# Changing a nanobody against a DUF4136 protein

The starting design is a nanobody whose CDR2 and CDR3 loops lie across the strands and adjoining loops of its target, a DUF4136 domain-containing protein from Alphaproteobacteria.

Target: MMRQGFKILLLLSALTVAACAKTFEADVARFHRLEQPAGKSITIMPIDPEKKGSLEFEQYASLVRAQLIDAGYRPTEDNADIRVELDWLVSDGREKIFSRPGYYGGYPYYGGSFYHPYGFRSGFGHGFGGHGFGGYGYGYGGYGGSDVYSVTVYSVRLTLAMLNPQDEVLFEGRADTTLSNTNLPEAMPYLVQAMFSEFPGESGKSQRVELELPKGEDIGY

Starting design: AVQLQASGGGFVQPGGSLRLSCAASGFTLSIYSMGWFRQAPGKEREFVSYILPLTGRPYYEDSVKGRFTISRDNSKNTVYLQMNSLRAEDTATYYCAAAEPLGNMFNPEQAEYWGQGTQVTVSS

The two are predicted to dock like this:
Amino acid sequence: MMRQGFKILLLLSALTVAACAKTFEADVARFHRLEQPAGKSITIMPIDPEKKGSLEFEQYASLVRAQLIDAGYRPTEDNADIRVELDWLVSDGREKIFSRPGYYGGYPYYGGSFYHPYGFRSGFGHGFGGHGFGGYGYGYGGYGGSDVYSVTVYSVRLTLAMLNPQDEVLFEGRADTTLSNTNLPEAMPYLVQAMFSEFPGESGKSQRVELELPKGEDIGY
Amino acid sequence: AVQLQASGGGFVQPGGSLRLSCAASGFTLSIYSMGWFRQAPGKEREFVSYILPLTGRPYYEDSVKGRFTISRDNSKNTVYLQMNSLRAEDTATYYCAAAEPLGNMFNPEQAEYWGQGTQVTVSS
């Protein structure tokens, strides 16, 4: 494995991928034996009684309802052919540590680019566009070989189950993603879209779903 | 081969609590619906609870809702049944079971594997 060069190449590979359209990613898994929808009626219910009737639940349920309509189901308020159970979970935050090159650490220093306040020994990467973001950091903030920083990340799971009136489970699915904040209302449309990607899909298959984000949108991803 | 080892039964007074465990072996991945059934002498085996493999969504027979809690620890390959506010009618042999996911988990004929059972006796 190339030492510093390989780390810089990995960072640059990630950066070059990020220069393309930014994507939302979710891991989706499903078990199901769904038949053709055939206009079967559905109703959407929370698992957690505390979420019943909440505005947040109704907002997320409306997203799921739209996807089920597109799949060929018909929403109803009672006596549904299928009861859809919707829930979501957000983890406690955890710290994820990253290393990135500082300005002078991201570029090879030409003879000790470490700047004291005047730049040479304290020089730091700014709009780095090459290798120079790896290896070290400096200034008051650039000292050492690289900038180390952390972000708090949250695991978010969307869960869905579909049952017939005899409480037989016809479908269960989960969609998992990681966010840098807990702004669920902005992320949930994408997580729901991922859950319904090629729905219902092959039973027992896990897949990474990637969805293109509108340019400049920040949903904590 | 899949083996299920149920334990944690015992004698308890009404209002007491017990925690049953069902240790599974032979699983490469946790892809089974896991559950508990119970059988009192002279009665049919009855559904108690099960838990889905992907979502962890639990389901309960009506008479145990709010008193029993099923959970799963995949790192230990074990399913638990926490039984609170026990009543005399909860007296039975409790069996853990594994089935392919989906379908009618209330029906014991759906289960592919069974543990040998553990006795729970609730008496004053």
């Amino acid at each position: 494995m190339m030492r510093q060069g390989f780390k810089i190449l990995l960072l640059l590979s990630a950066l070059t991928v990020a220069a393309c359209a930014k994507t939302f990613e979710a891991d989706v898994a499903r078990f199901h034996r769904l038949e053709q929808p055939a206009g079967k009626s559905i109703t959407i219910m929370p698992i957690d009684p505390e979420k019943k009737g909440s505005l947040e639940f109704e907002q997320y349920a409306s997203l799921v309802r739209a996807q089920l309509i597109d799949a060929g189901y018909r929403p109803t308020e009672d006596n549904a052919d299928i009861r859809v159970e919707l829930d979501w979970l957000v983890s406690d935050g955890r710290e994820k540590i990253f290393s990135r090159p500082g300005y002078y650490g991201g570029y090879p220093y030409y003879g000790g680019s470490f700047y004291h306040p005047y730049g040479f020994r304290s020089g730091f990467g700014h709009g780095f566009g090459g290798h120079g973001f790896g290896g070290y950091g400096y200034g008051y903030g650039g000292y050492g070989g690289s900038d180390v920083y952390s972000v708090t990340v949250y695991s978010v799971r969307l869960t869905l189950a579909m049952l017939n009136p005899q409480d037989e489970v016809l479908f269960e699915g989960r969609a998992d993603t990681t966010l840098s904040n807990t702004n669920l209302p902005e992320a949930m449309p994408y997580l729901v879209q991922a859950m319904f990607s090629e729905f219902p899909g092959e039973s027992g298959k896990s897949q990474r779903v990637e969805l293109e984000l509108p340019k400049g949108e920040d949903i904590g991803y | 081969a899949v083996q299920l080892q149920a334990s944690g039964g015992g004698f308890v007074q009404p209002g007491g609590s017990l925690r049953l465990s069902c240790a599974a072996s032979g699983f490469t991945l946790s892809i089974y619906s896991m559950g508990w059934f119970r059988q009192a002498p002279g009665k049919e085996r009855e559904f108690v609870s099960y838990i889905l493999p992907l979502t962890g969504r639990p389901y309960y027979e009506d008479s145990v809702k709010g008193r029993f809690t099923i959970s799963r620890d995949n790192s230990k390959n074990t399913v638990y049944l926490q039984m609170n506010s026990l009543r005399a009618e909860d007296t039975a042999t409790y069996y853990c079971a594994a089935a392919e996911p989906l379908g009618n988990m209330f029906n014991p004929e759906q289960a592919e594997y069974w543990g040998q059972g553990t006795q729970v006796t609730v008496s004053s």

Numbering is sequential along each chain, with no antibody scheme, and residues belong to the binder unless marked as the target's. In CDR2, L54 rests against target A29, R30, F31 and E172, T55 hydrogen-bonds to target E172, and R57 forms a salt bridge with target E85. In CDR3, L102 sits among target F31, H32, R33 and V169.

All structures and outcomes here are computed, so experiments might show something different. Each variant is compared with the reference, the best design so far.

## L54K/R57W

Problem: What happens to predicted binding with L54K/R57W?

Solution: It gets much weaker, and the reference stays. No reliable pose emerges. Putting a charge in place of leucine beside target F31 may be costly, as may removing the salt bridge to target E85.

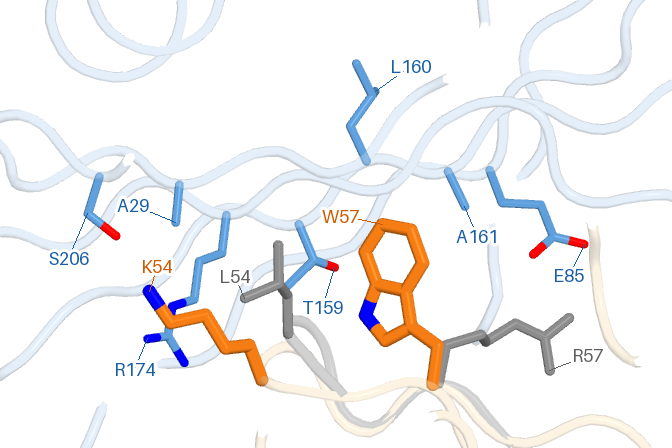
L54K/R57W overlaid on the earlier pose near target A29, E85 and R174, with old side chains gray, new ones orange and target residues blue. Here and below, any dashes link polar atoms that lie close in one sampled model; a bond that most other predictions lack is treated as absent in the text.

## T55L/L102T

Problem: How does predicted affinity respond to T55L/L102T?

Solution: It falls sharply, and the reference stays. The variant cannot be placed with confidence. Leucine lacks the hydroxyl that T55 offers target E172, while threonine brings less nonpolar surface to position 102. Either could matter.

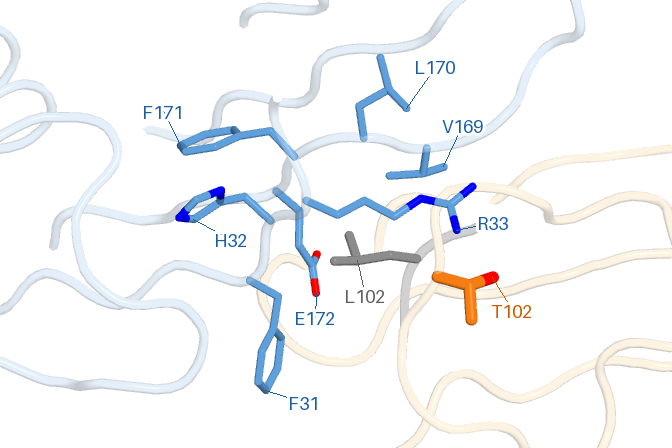
L102T overlaid on the earlier pose near target F31, H32, R33 and V169.

## F106R

Problem: In brief, what is the expected binding consequence of F106R?

Solution: Improvement, making this the reference. Both side chains lie against target D167, but a positive arginine plausibly suits that acidic residue better than an aromatic ring does. The gain comes although G103 loses its backbone hydrogen bond to target V169.

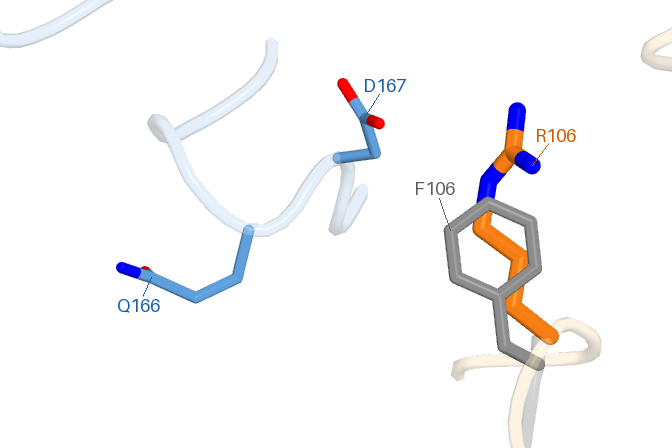
F106R beside target Q166 and D167.

## I31T/Y59W

Problem: What is predicted for target engagement with I31T/Y59W?

Solution: Probably stronger engagement, and both changes carry forward. T31 reaches target F31, where isoleucine had no steady contact. W59 keeps tyrosine's contacts with target L163 and V169 but hydrogen-bonds to target D167 instead of E85. R106 also gains a bond to the backbone of target D167. Either change could be responsible.

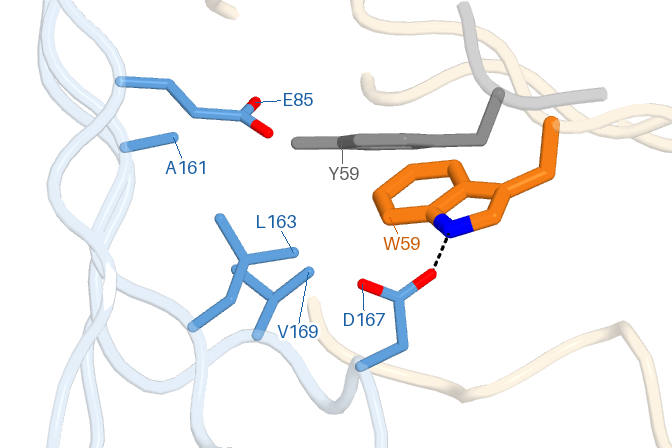
Y59W among target E85, L163, D167 and V169.

## T31I/L102I

Problem: What happens to modelled binding if we go with T31I/L102I?

Solution: It is roughly unchanged, so the reference stays. Position 31 still meets target F31, and I102 keeps target F31, H32 and R33 while losing V169. The W59 hydrogen bond and R106 salt bridge to target D167 disappear, perhaps offset by the return of G103's backbone bond.

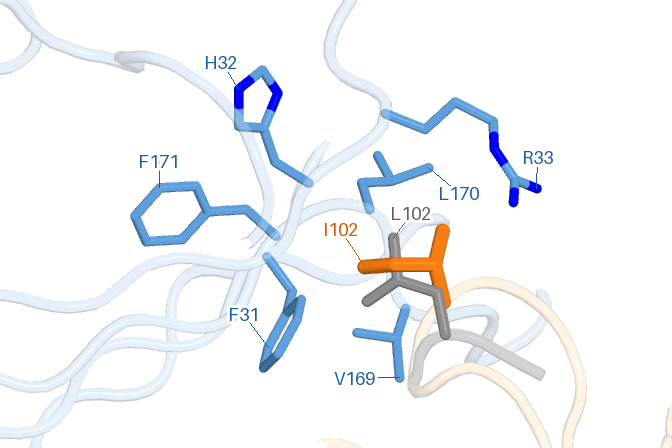
L102I near target F31, H32, R33 and V169.

## M105L/R106L

Problem: How does predicted affinity move with M105L/R106L?

Solution: It falls, and neither change is kept. Position 105 has no steady target contact before or after. L106 gives up arginine's salt bridge to target D167 and its hydrogen bonds to the backbone of target Q166 and D167, making that change the likelier cause.

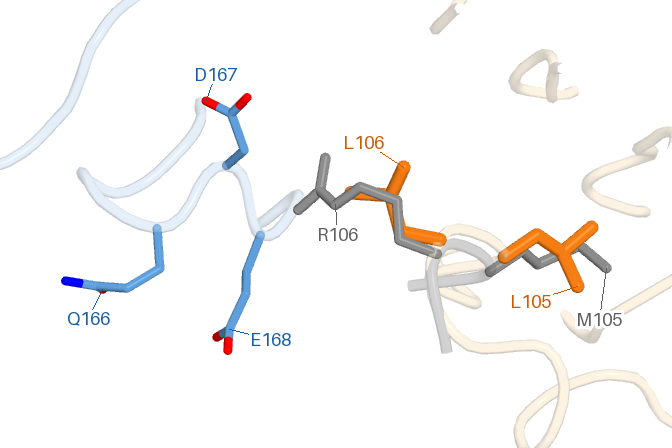
M105L/R106L near target Q166, D167 and E168.

## L102E

Problem: Briefly, what is the predicted binding consequence of L102E?

Solution: Decline, so leucine stays. Glutamate still touches target F31, H32 and R33 and adds a hydrogen bond to target S203, but leaves target V169. W59 and R106 also lose hydrogen bonds to target D167. The new bond may not repay the cost of partly burying a charge.

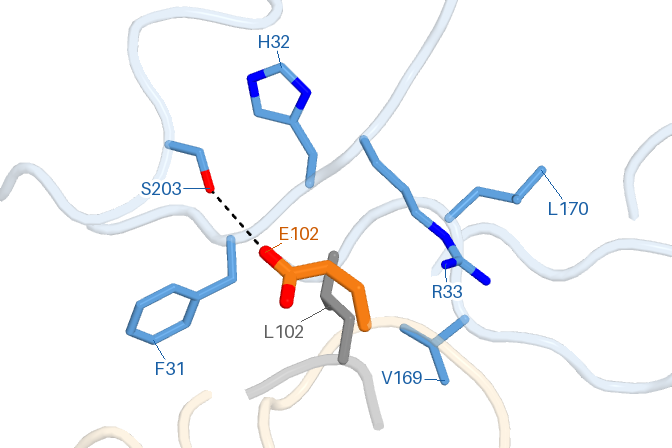
L102E near target F31, R33, V169 and S203.

## L54I/R106K

Problem: What is predicted for target engagement with L54I/R106K?

Solution: Probably much weaker engagement, so the reference stays. I54 trades target R30 for G173, and neighbouring P53 loses target F31. K106 keeps the salt bridge to target D167 without arginine's bonds to the target backbone, and W59 loses its hydrogen bond. Side-chain shape seems to matter even when polarity and charge are preserved, though neither change is tested alone.

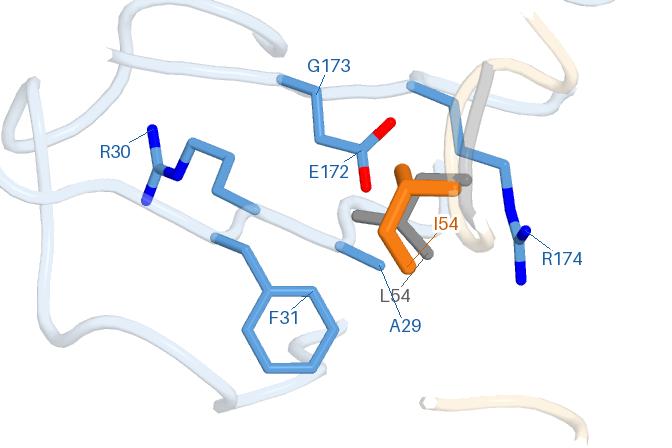
L54I near target A29, R30, F31 and G173.

## S30D/P58T

Problem: What happens to predicted binding with S30D/P58T?

Solution: It improves, and this variant becomes the reference. D30 only grazes target F31, where serine had no steady contact, and position 58 has none with either residue. R106 loses a bond to the backbone of target D167. These contacts do not explain the gain.

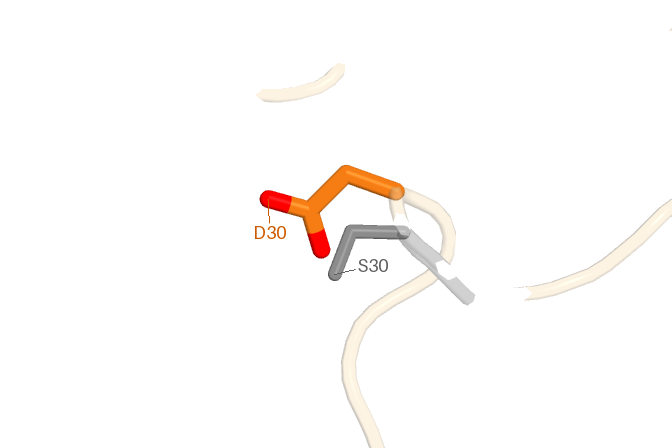
S30D, with no target residue near enough to draw.

## R57K/L102V

Problem: How does predicted affinity respond to R57K/L102V?

Solution: It holds steady, and the reference stays. K57 preserves the salt bridge to target E85. The smaller V102 loses target V169 and a backbone hydrogen bond to target R33, but still meets target F31, H32 and R33. A new salt bridge from E100 to target R33 and G103's restored backbone bond may compensate.

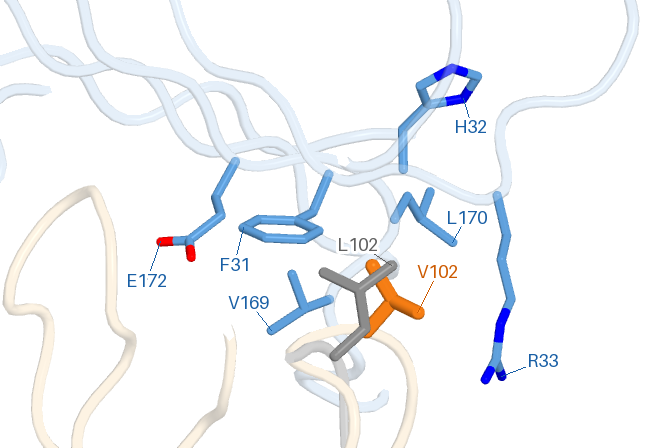
L102V near target F31, H32, R33 and V169.

## R57H/P101R

Problem: In brief, what is the expected binding consequence of R57H/P101R?

Solution: Steep decline, and neither change is kept. H57 loses the salt bridge to target E85 and hydrogen-bonds to target T159. R101 keeps proline's contact with target F31 and adds a salt bridge to target E172. The pose shifts, separating P53 from target F31 and L54 from target R30, which suggests that the new contacts come at the expense of overall fit.

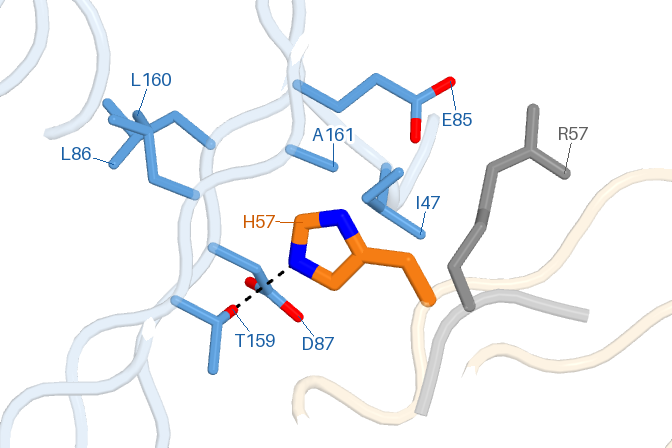
R57H near target I47, E85 and T159.

## T55S/N104Q

Problem: What is predicted for target engagement with T55S/N104Q?

Solution: Probably weaker engagement, so the reference stays. S55 retains the hydrogen bonds to target E172 but no longer nestles against target T159 and E172. Q104 makes fuller contact with target E168 than asparagine does. Losing threonine's methyl group is a plausible cause, though it is not isolated.

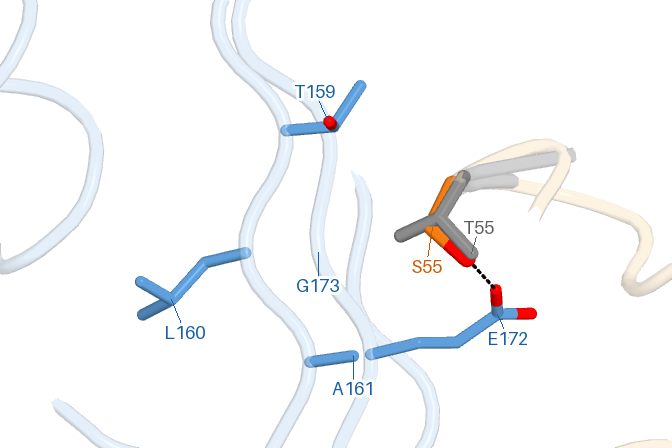
T55S near target T159 and E172.

## R57Y

Problem: What happens to modelled binding if we go with R57Y?

Solution: It gets weaker, so arginine stays. Tyrosine lies against target I47 and E85 and replaces a like-charge encounter with target R83 with a hydrogen bond. Losing the salt bridge to target E85 apparently outweighs those benefits.

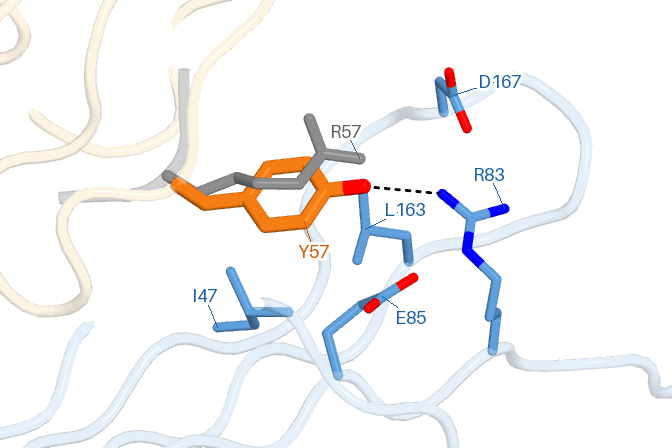
R57Y among target I47, R83 and E85.

## L54K/G103Q

Problem: How does predicted affinity move with L54K/G103Q?

Solution: It falls sharply, and the reference stays. No dependable pose is found. In the reference, G103 has no steady target contact, whereas L54 lies across the target's strands. Both variants containing L54K fare alike, casting suspicion on lysine, although replacing a flexible glycine could also distort CDR3.

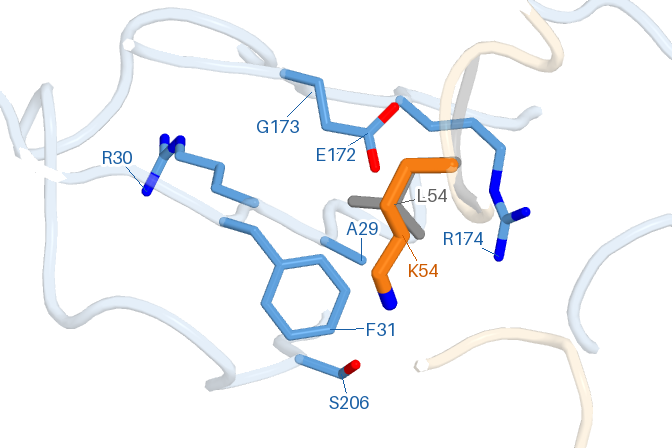
L54K overlaid on the earlier pose near target R30, F31, E172 and R174.

## What this target wants

The best design carries S30D/I31T/P58T/Y59W/F106R and is predicted to bind far better than the start, with a confidently modelled interface.

Final design: AVQLQASGGGFVQPGGSLRLSCAASGFTLDTYSMGWFRQAPGKEREFVSYILPLTGRTWYEDSVKGRFTISRDNSKNTVYLQMNSLRAEDTATYYCAAAEPLGNMRNPEQAEYWGQGTQVTVSS

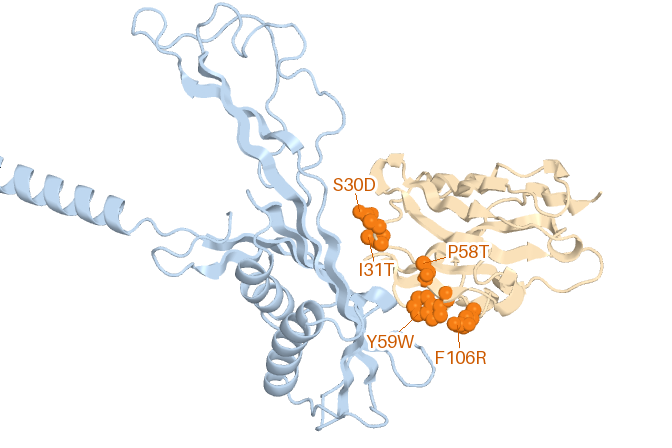
The final complex, with the target pale blue, the binder pale orange and side chains that differ from the start as orange spheres.

The predictions favor a close fit around target F31 and E172, supplied by L52, P53, L54, T55 and P101. Leucine appears preferred at 54, and threonine at 55 offers both packing and a hydroxyl. Position 102 suits an aliphatic side chain: leucine, with isoleucine and valine tolerated in the pairs tried.

Around this core, they favor arginine or lysine at 57 facing target E85, and arginine at 106 facing target D167. W59 combines nonpolar contact with a hydrogen bond, although its benefit is seen only alongside I31T. S30D/P58T helps for reasons that remain unclear.

The predictions argue against glutamate at 102 and aromatic residues at 57. Less certainly, because the changes come in pairs, they also argue against replacing L54, T55, P101 or R106.